# A minibinder interface with a DUF6911 family protein

The target is a DUF6911 family protein from Burkholderiaceae.

Target sequence: MNMILGGYVLNAEASRTQLHPVVNPDELKLKEYVEIFSSAEGVLAMKVDPEPDFGCVNLTMYSESGCYLLMMSDVIEDGSTNVRTLVDKDKEGGFVTFFGEPFPRRATTTNLNLIFNVFNEFLRGGAVSIDVMP

Starting minibinder sequence: SEEEEILAYLLWGSPSPSEEVEQLLKIAEKLRGNPELRKRIKKELQVVKDALSYQRNQLRQFIDDDESVVLSFLDIRKLIREVKKELREYFRQ

This is the structural model for those sequences.
């Protein structure tokens, strides 16, 4: 079982620069990739390869204008897919626009250290605490 | 090759669900060897498209969100992922 870290940075002309995929990154490489999104917009993802029959299969971050959305996908035992995200009950309710689409504000964060910690937890254990992503 | 480009797109996708649906519809037109799968996937993508439009209209009217709105957003992502999985299986053959 391998963890594949990758994604892309969005350029001003509606093009993208693909990040070089890294197989089983160490913590330093993960931090390097996360830090790209302190000033860049796009997608960072970690995927389980080969994809398991059940359990967590990927963790995806979306970055726009210093705002981040995390989604984790897992396959439950009946073969269907479940998707989880951050929930910050201490934030105001309502919605933000994220790549032209509305998303709940409570599912977002501006805390890039939180993003790193969640990716590192996923890297180390193949799952993320339900307290962070219910 | 075209298949390699499709598989790369299915892996990394687009950040906008609306854009992703449009790209997946284009990919679905290339399912020439399985017209029944093509028909089903186009129907599923239309359901996603309608759900996105519904959410935009509902959210223009809402002041606050709740947990049921969050689940609706997650359901849309689930559907997109399932479509991408079926397309990956077709193009890997």
């Amino acid at each position: 079982m391998n963890m594949i870290l990758g994604g892309y940075v969005l350029n001003a002309e509606a093009s993208r620069t693909q990040l070089h995929p890294v197989v089983n990154p160490d913590e330093l490489k993960l931090k390097e990739y996360v830090e790209i999104f302190s000033s860049a917009e796009g997608v960072l993802a970690m995927k389980v390869d080969p994809e398991p029959d059940f359990g967590c299969v990927n963790l995806t971050m979306y970055s726009e204008s210093g705002c981040y959305l995390l989604m984790m996908s897992d396959v439950i035992e009946d073969g269907s897919t479940n998707v989880r995200t951050l929930v910050d009950k201490d934030k105001e309710g309502g919605f933000v626009t994220f790549f032209g689409e509305p998303f709940p504000r409570r599912a977002t964060t501006t805390n890039l250290n939180l993003i790193f910690n969640v990716f590192n937890e996923f890297l180390r254990g193949g799952a993320v605490s339900i307290d962070v992503m219910p | 090759s075209e298949e390699e480009e499709i598989l790369a797109y299915l892996l990394w996708g687009s950040p906008s669900p609306s854009e992703e649906v449009e790209q997946l519809l284009k990919i679905a037109e290339k399912l020439r060897g399985n017209p029944e799968l093509r028909k089903r996937i186009k129907k599923e993508l239309q359901v996603v498209k309608d759900a996105l439009s519904y959410q935009r209209n509902q959210l223009r009217q809402f002041i606050d969100d709740d947990e049921s709105v969050v689940l609706s957003f997650l359901d849309i992502r689930k559907l997109i992922r399932e479509v991408k999985k079926e397309l990956r299986e077709y193009f890997r053959q």

All structures and effects described here are computed predictions, and binding has not been measured.

## Helix 4 and the start of helix 2

Our calculations indicate that p.Arg77Met disfavors complex formation relative to the starting design, which remains the parent. Arg77, in binder helix 4, lies against target Met71, Val83 and Phe103. Methionine yields no reliable pose, suggesting that a flexible nonpolar chain is not enough here.

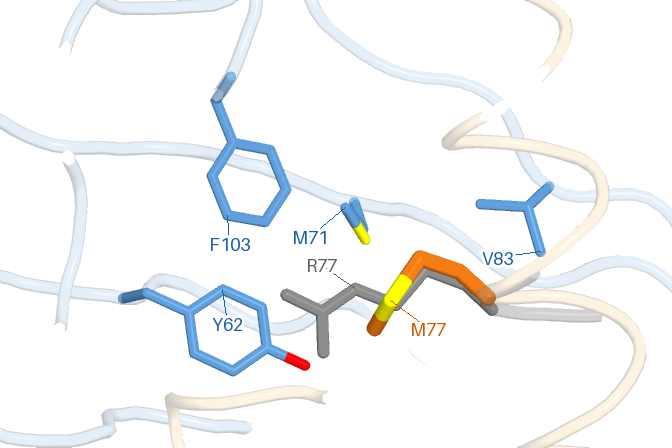
The p.Arg77Met site with target Tyr62, Met71, Val83 and Phe103; in the close-ups, old side chains are gray, new ones orange and target residues blue. In every panel, a dashed line is a polar contact in that particular model; the text counts only contacts that most of the models share.

The p.Pro17Ala variant is predicted to bind about as strongly as the parent and is not retained. Pro17, in binder helix 2, rests on target Glu101 and Phe103, whereas alanine only grazes Glu101. A new hydrogen bond from binder Ser16 to that glutamate may compensate.

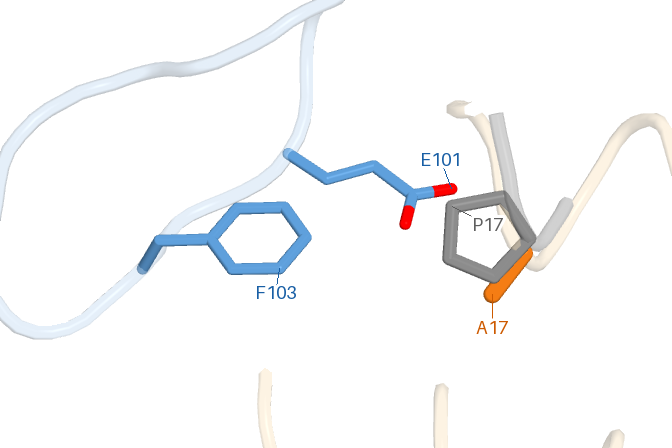
The p.Pro17Ala site with target Glu101 and Phe103.

Seemingly, the p.Pro17Phe variant has a far lower predicted affinity than the parent. No dependable pose emerges, perhaps because the space beside target Glu101 and Phe103 cannot accommodate an aromatic ring.

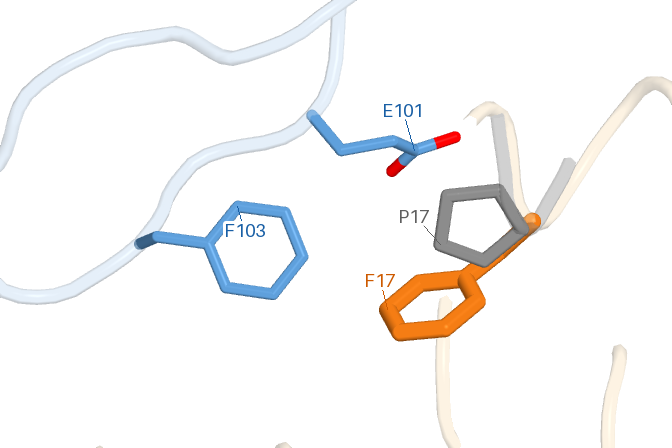
Target Glu101 and Phe103 beside p.Pro17Phe.

The binder is next changed by p.Pro17His, and what follows is a severe predicted impairment of binding. The complex again cannot be modelled reliably. Since histidine is more polar than phenylalanine, their shared bulk is the likelier problem, and proline stays.

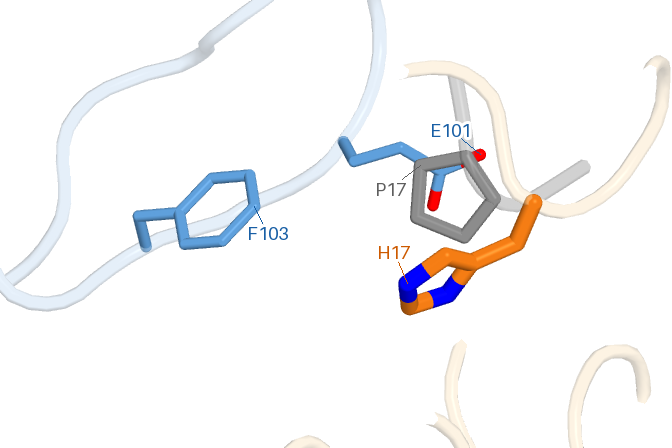
Target Glu101 and Phe103 beside p.Pro17His.

## Helix 4 and the periphery

Here p.Arg81Asn is examined. Predicted binding is enhanced, and the variant becomes the parent. Arg81, in binder helix 4, forms a salt bridge with target Glu51 and lies across Ser73 and Thr81. Asparagine trades these contacts for a hydrogen bond to target Ser73, while binder Ser16 gains one to target Glu101. A short polar group may fit this strand surface more easily than a long charged one.

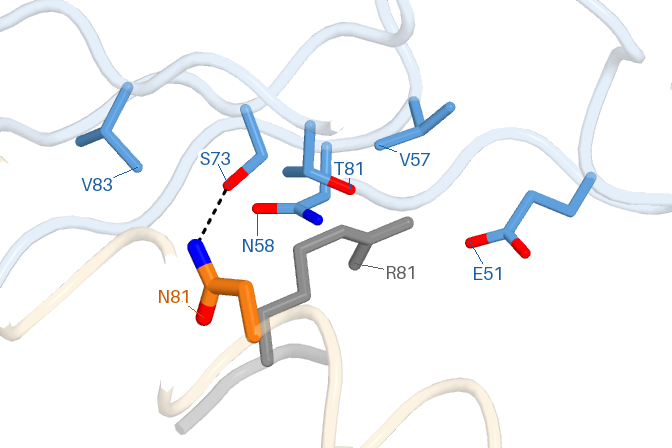
The p.Arg81Asn site with target Glu51, Asn58, Ser73 and Thr81.

Our calculations indicate that p.Glu20Asp, p.Gln55Glu and p.Asp65Asn together disfavor complex formation, so the parent stands. Binder position 20 has no persistent contact in either form. Gln55 in helix 3 and Asp65 in the following loop lose only marginal contacts, with target Pro102 and Gly93/Gly94 respectively. These small differences do not explain the decline.

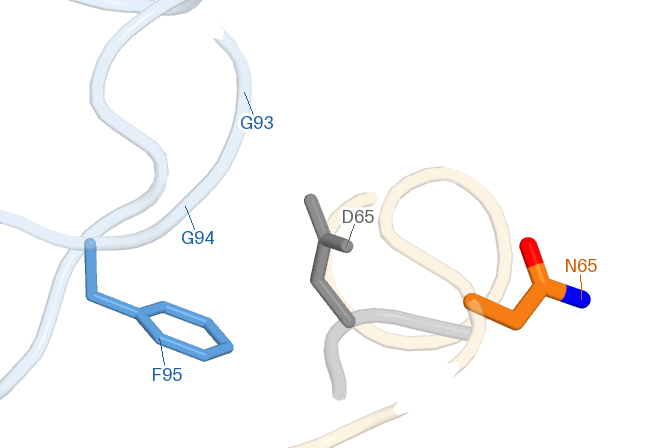
The p.Asp65Asn site with target Gly93, Gly94 and Phe95.

The p.Asp65Glu variant is expected to bind about as strongly as the parent, and aspartate is kept. Glutamate preserves the charge but no longer brushes target Gly93 and Gly94, implying that this contact contributes little.

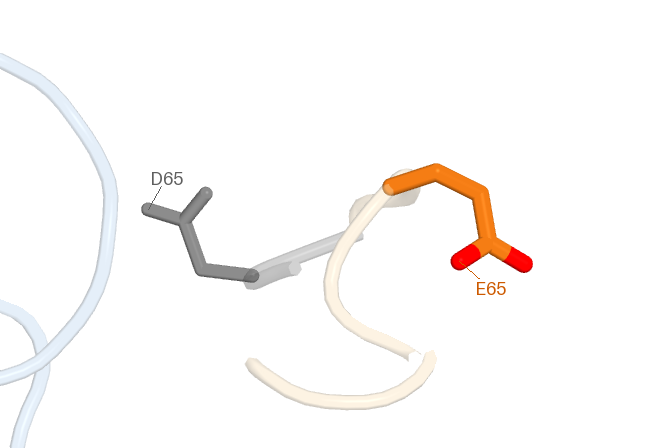
The p.Asp65Glu site, with the old binder overlaid on the new pose and no target residue near enough to draw.

The predicted affinity of the p.Arg77Leu variant is seemingly far below the parent's. Arginine's contacts with target Met71 and Val83 give way to an unreliable pose. Taken with methionine, this suggests that the site needs arginine's reach or its charged tip.

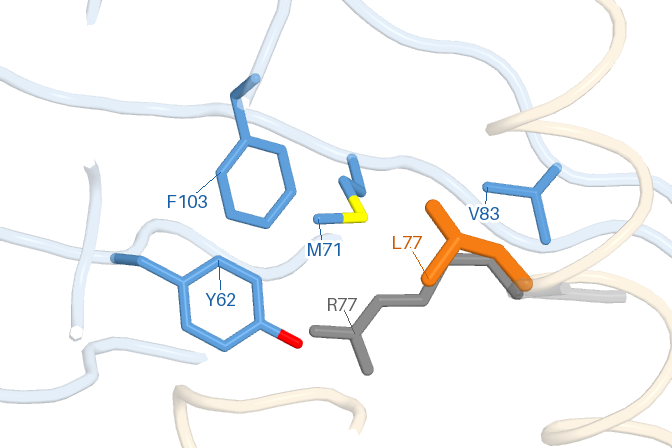
The p.Arg77Leu site with target Tyr62, Met71, Val83 and Phe103.

## Helix 1 and the main contact surface

The binder is changed by p.Trp12Tyr. What follows is a predicted enhancement of binding, and the change is carried forward. Trp12, in binder helix 1, covers target Gly6, Gly7, Tyr8, Ala45 and Lys47; tyrosine keeps all but Lys47. Glycines leave a flat strand surface suited to an aromatic ring, and the smaller phenol may settle there more comfortably.

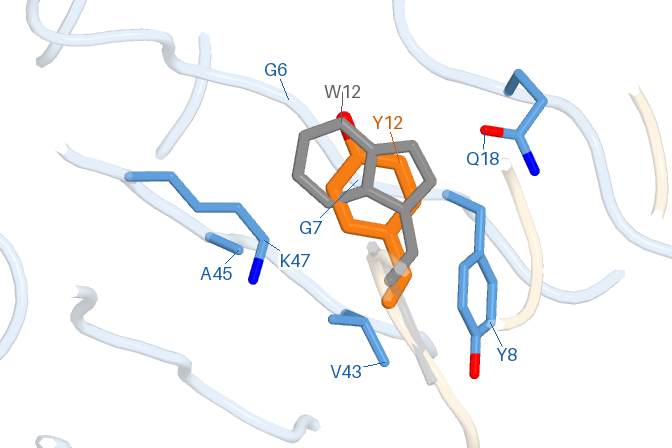
The p.Trp12Tyr site with target Gly6, Gly7, Tyr8, Ala45 and Lys47.

Here p.Ser18Thr, p.Val69Phe, p.Leu74Arg and p.Lys85Arg are examined together. Modelled binding is enhanced, giving a new parent. Binder Thr18 preserves serine's hydrogen bonds to target Glu101. In helix 4, Val69 touches only target Phe95, whereas phenylalanine also spans Gly94, Pro102, Phe103 and Pro104, a largely nonpolar patch.

Binder Arg74 retains leucine's packing against target Val83 and Arg84 and adds hydrogen bonds to Thr85 and the Pro134 backbone. Binder Arg85 turns a glancing contact with target Glu51 into a salt bridge, and Arg77 now hydrogen-bonds to target Tyr62. The credit cannot be assigned to any one change.

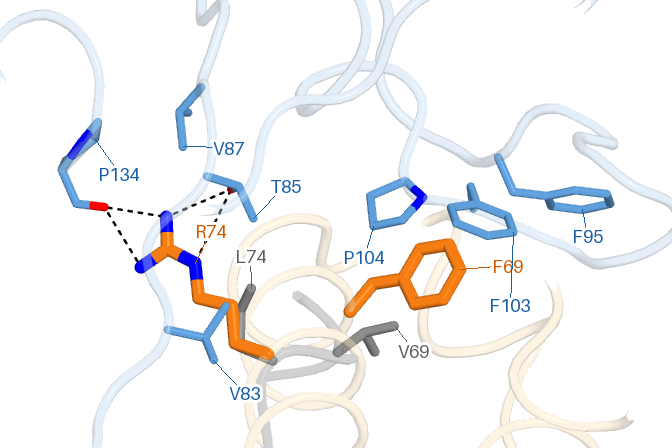
The p.Leu74Arg and p.Val69Phe sites with target Val83, Thr85, Phe95, Phe103, Pro104 and Pro134.

Our calculations indicate that the combination of p.Tyr9Leu, p.Ser16Asn and p.Glu82Asp disfavors complex formation, and it is set aside. Binder Leu9 scarcely reaches target Arg16, against which tyrosine packs. At loop position 16, the hydrogen bond moves from target Glu101 to the Phe99 backbone, and binder Thr18 loses its backbone bond to Glu101. Binder Asp82 still bonds to target Thr81, so the losses at Arg16 and Glu101 are the more plausible causes.

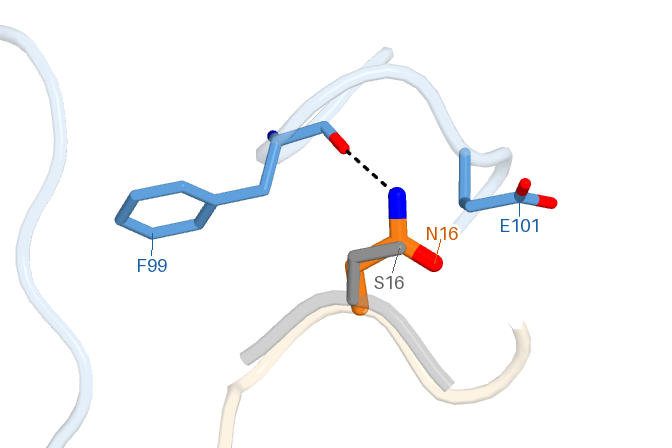
The p.Ser16Asn site with target Phe99 and Glu101.

The variant carrying p.Pro17Lys, p.Glu19Gln, p.Phe69Met and p.Glu82Gln is predicted to bind less strongly, leaving the parent in place. Binder Lys17 gains a salt bridge with target Glu101, but Met69 retains only target Phe95 from the broad aromatic footprint. Binder Gln82 loses the hydrogen bond to target Thr81, and Gln19 loses faint contacts with target Arg16 and Glu101. The new ion pair apparently cannot offset the combined losses.

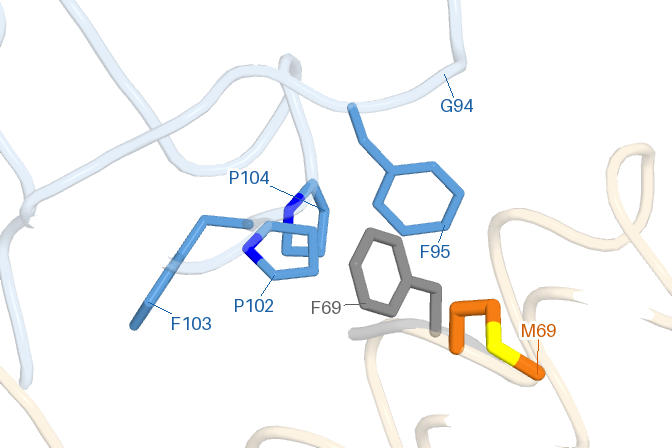
The p.Phe69Met site with target Gly94, Phe95, Pro102, Phe103 and Pro104.

Seemingly, with p.Leu11Phe, p.Leu59Lys and p.Phe73Tyr, predicted affinity is lower than the parent's, and none is kept. Binder position 11 contacts target Lys47 either way. In helix 3, Lys59 abandons leucine's packing against target Phe95 and Pro102. In helix 4, Tyr73 keeps target Met71 and Phe103 but loses Leu69, Thr85 and Pro104. Both of these changes bring polar groups to a mostly nonpolar surface, which may account for the decline.

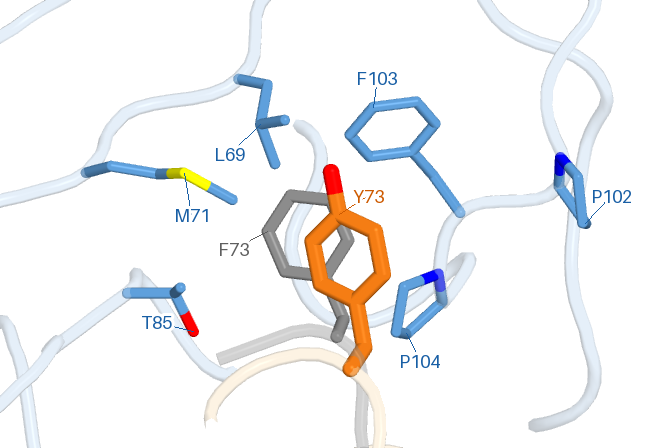
The p.Phe73Tyr site with target Leu69, Met71, Thr85, Phe103 and Pro104.

The binder is changed by p.Arg56Phe, with no net effect on predicted binding, and arginine stays. Arg56, in binder helix 3, forms a salt bridge with target Glu101 and touches Pro102, while phenylalanine makes no lasting contact. The bridge appears dispensable, perhaps because binder Ser16 and Thr18 already satisfy that glutamate.

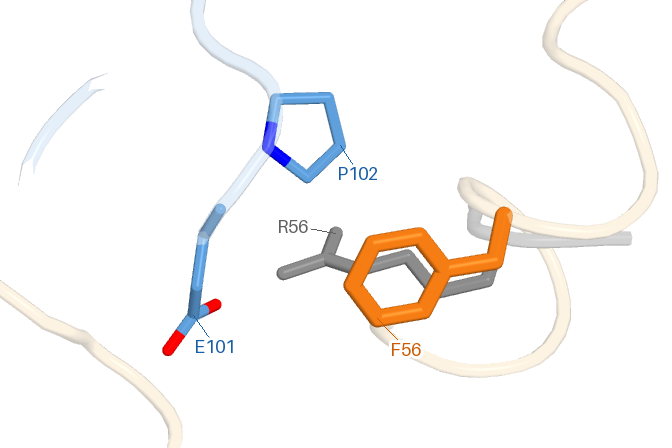
The p.Arg56Phe site with target Glu101 and Pro102.

## Helix 1 and the adjoining loop

Here p.Pro15Val is examined. Predicted binding is diminished, so proline remains. Binder Pro15 nestles among target Val43, Tyr62 and Phe99; valine exchanges Val43 for Phe98. Both side chains are nonpolar, suggesting that proline's shape or its restraint of the loop matters.

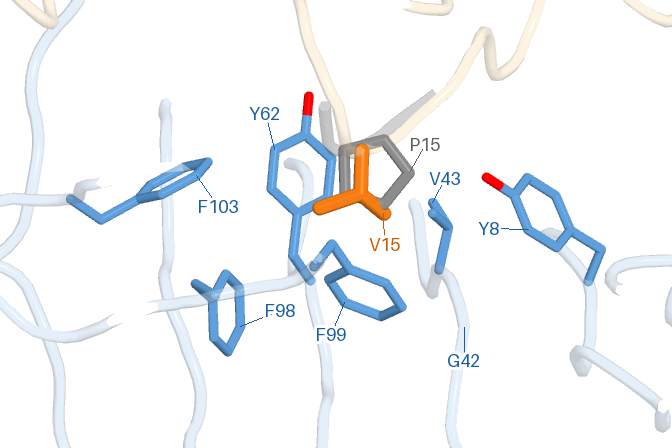
The p.Pro15Val site with target Val43, Tyr62, Phe98 and Phe99.

Our calculations indicate that p.Tyr12Trp, p.Ser14Trp, p.Ser16Tyr and p.Thr18His jointly disfavor complex formation, and the parent is unchanged. Binder Trp12 regains target Lys47, while Trp14 replaces a hydrogen bond to target Arg16 with broad packing and a backbone bond to Tyr8. However, binder Tyr16 leaves target Glu101 for Phe99, and His18 lacks threonine's backbone bond to Glu101. The added bulk may displace the loop, consistent with binder Pro15 losing target Val43.

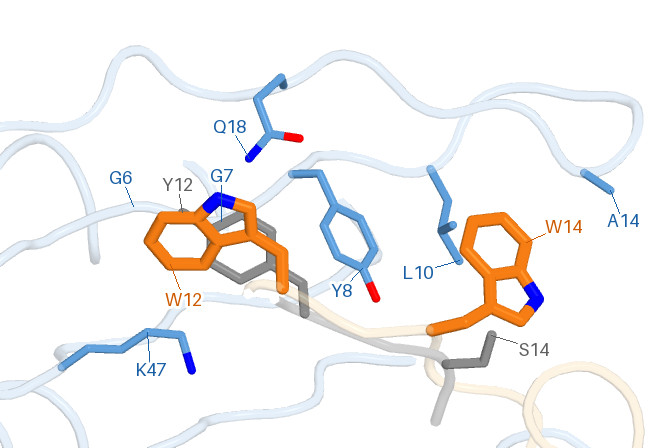
The p.Tyr12Trp and p.Ser14Trp sites with target Gly6, Gly7, Tyr8, Leu10, Ala14 and Lys47.

The variant combining p.Tyr9Phe, p.Tyr12Asp, p.Ser14Asn and p.Phe69Ile is expected to bind far less strongly and is discarded. Binder Asp12 keeps only target Tyr8 from the tyrosine's footprint, and Ile69 makes no sustained contact. Binder Phe9 and Asn14 merely skim target Arg16, losing packing and a hydrogen bond respectively. Removing aromatic cover from two separate patches is a likely cause, although the effects are not separable.

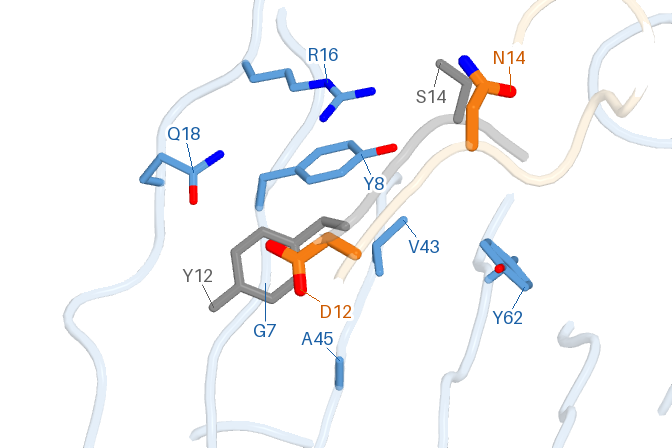
The p.Tyr12Asp and p.Ser14Asn sites with target Gly7, Tyr8, Arg16, Ala45 and Tyr62.

Seemingly, p.Ala8Asn, p.Ser14Ala and p.Lys78Arg together raise predicted affinity above the parent's, and all are adopted. Binder Asn8, in helix 1, hydrogen-bonds to target Gln18, which alanine only grazes. Binder Ala14 gives up the bond to target Arg16, and Arg78 lies against target Thr81 as lysine does. The new amide pairing may contribute, but it is not tested alone. Binder Asn81 also loses its bond to target Ser73, so that bond appears nonessential.

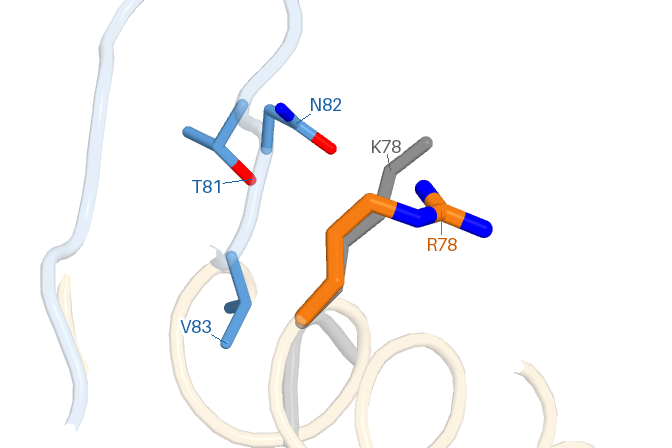
The p.Lys78Arg site with target Thr81, Asn82 and Val83.

The binder is changed by p.Tyr12Phe, p.Ala14Gly and p.Asp66Glu. What follows is a predicted impairment of binding, and the parent is retained. Binder positions 12 and 14 keep the same neighbors, although Pro15 loses target Val43 and Tyr62, possibly because glycine loosens the loop. In binder helix 4, Asp66 packs against target Gly93 and forms a salt bridge with Arg106; the longer glutamate loses both, keeping only a hydrogen bond to the Gly94 backbone. Either disturbance could contribute.

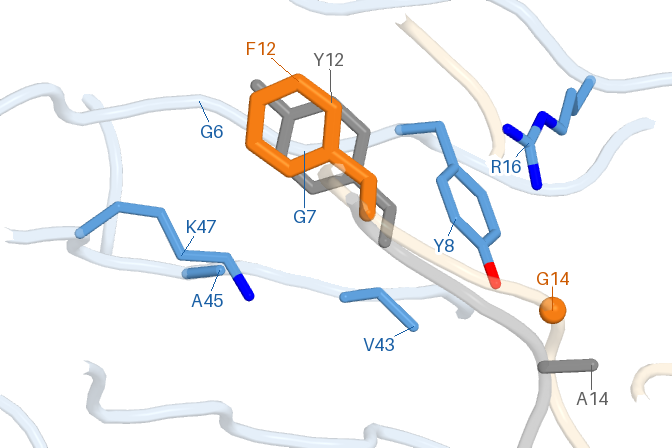
The p.Tyr12Phe and p.Ala14Gly sites with target Gly6, Gly7, Tyr8, Arg16 and Ala45.

## The interface as a whole

The best design carries p.Ala8Asn, p.Trp12Tyr, p.Ser14Ala, p.Ser18Thr, p.Val69Phe, p.Leu74Arg, p.Lys78Arg, p.Arg81Asn and p.Lys85Arg. Its interface is modelled with confidence, and it is predicted to bind far better than the starting design.

Final minibinder sequence: SEEEEILNYLLYGAPSPTEEVEQLLKIAEKLRGNPELRKRIKKELQVVKDALSYQRNQLRQFIDDDESFVLSFRDIRRLINEVKRELREYFRQ

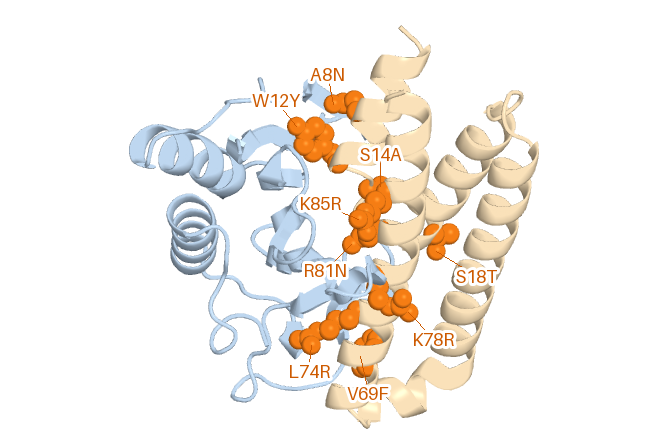
The final complex, with the target pale blue, the binder pale orange and side chains that differ from the start shown as orange spheres.

Single changes give the clearest guidance. The predictions favor binder Tyr12 over tryptophan on the target's glycine-rich strand, Pro15 against target Val43, Tyr62 and Phe99, and a compact residue at binder position 17. In helix 4, they favor Arg77 beside target Tyr62, Met71 and Val83, and asparagine over arginine at position 81.

Combined changes suggest, less directly, a preference for nonpolar binder Leu59, Phe69 and Phe73 over the surface around target Phe95 and Pro102 to Pro104, with small hydroxyl residues at binder positions 16 and 18 for target Glu101. The favored polar pairs are binder Asn8 with target Gln18, Asp66 with target Arg106, Arg74 with target Thr85, Glu82 with target Thr81, and Arg85 with target Glu51.

The predictions argue against methionine or leucine at binder position 77, aromatic rings at 17 and valine at 15. More tentatively, they discourage crowding the first loop, removing the rings at 12 and 69, and placing polar groups at 59 and 73.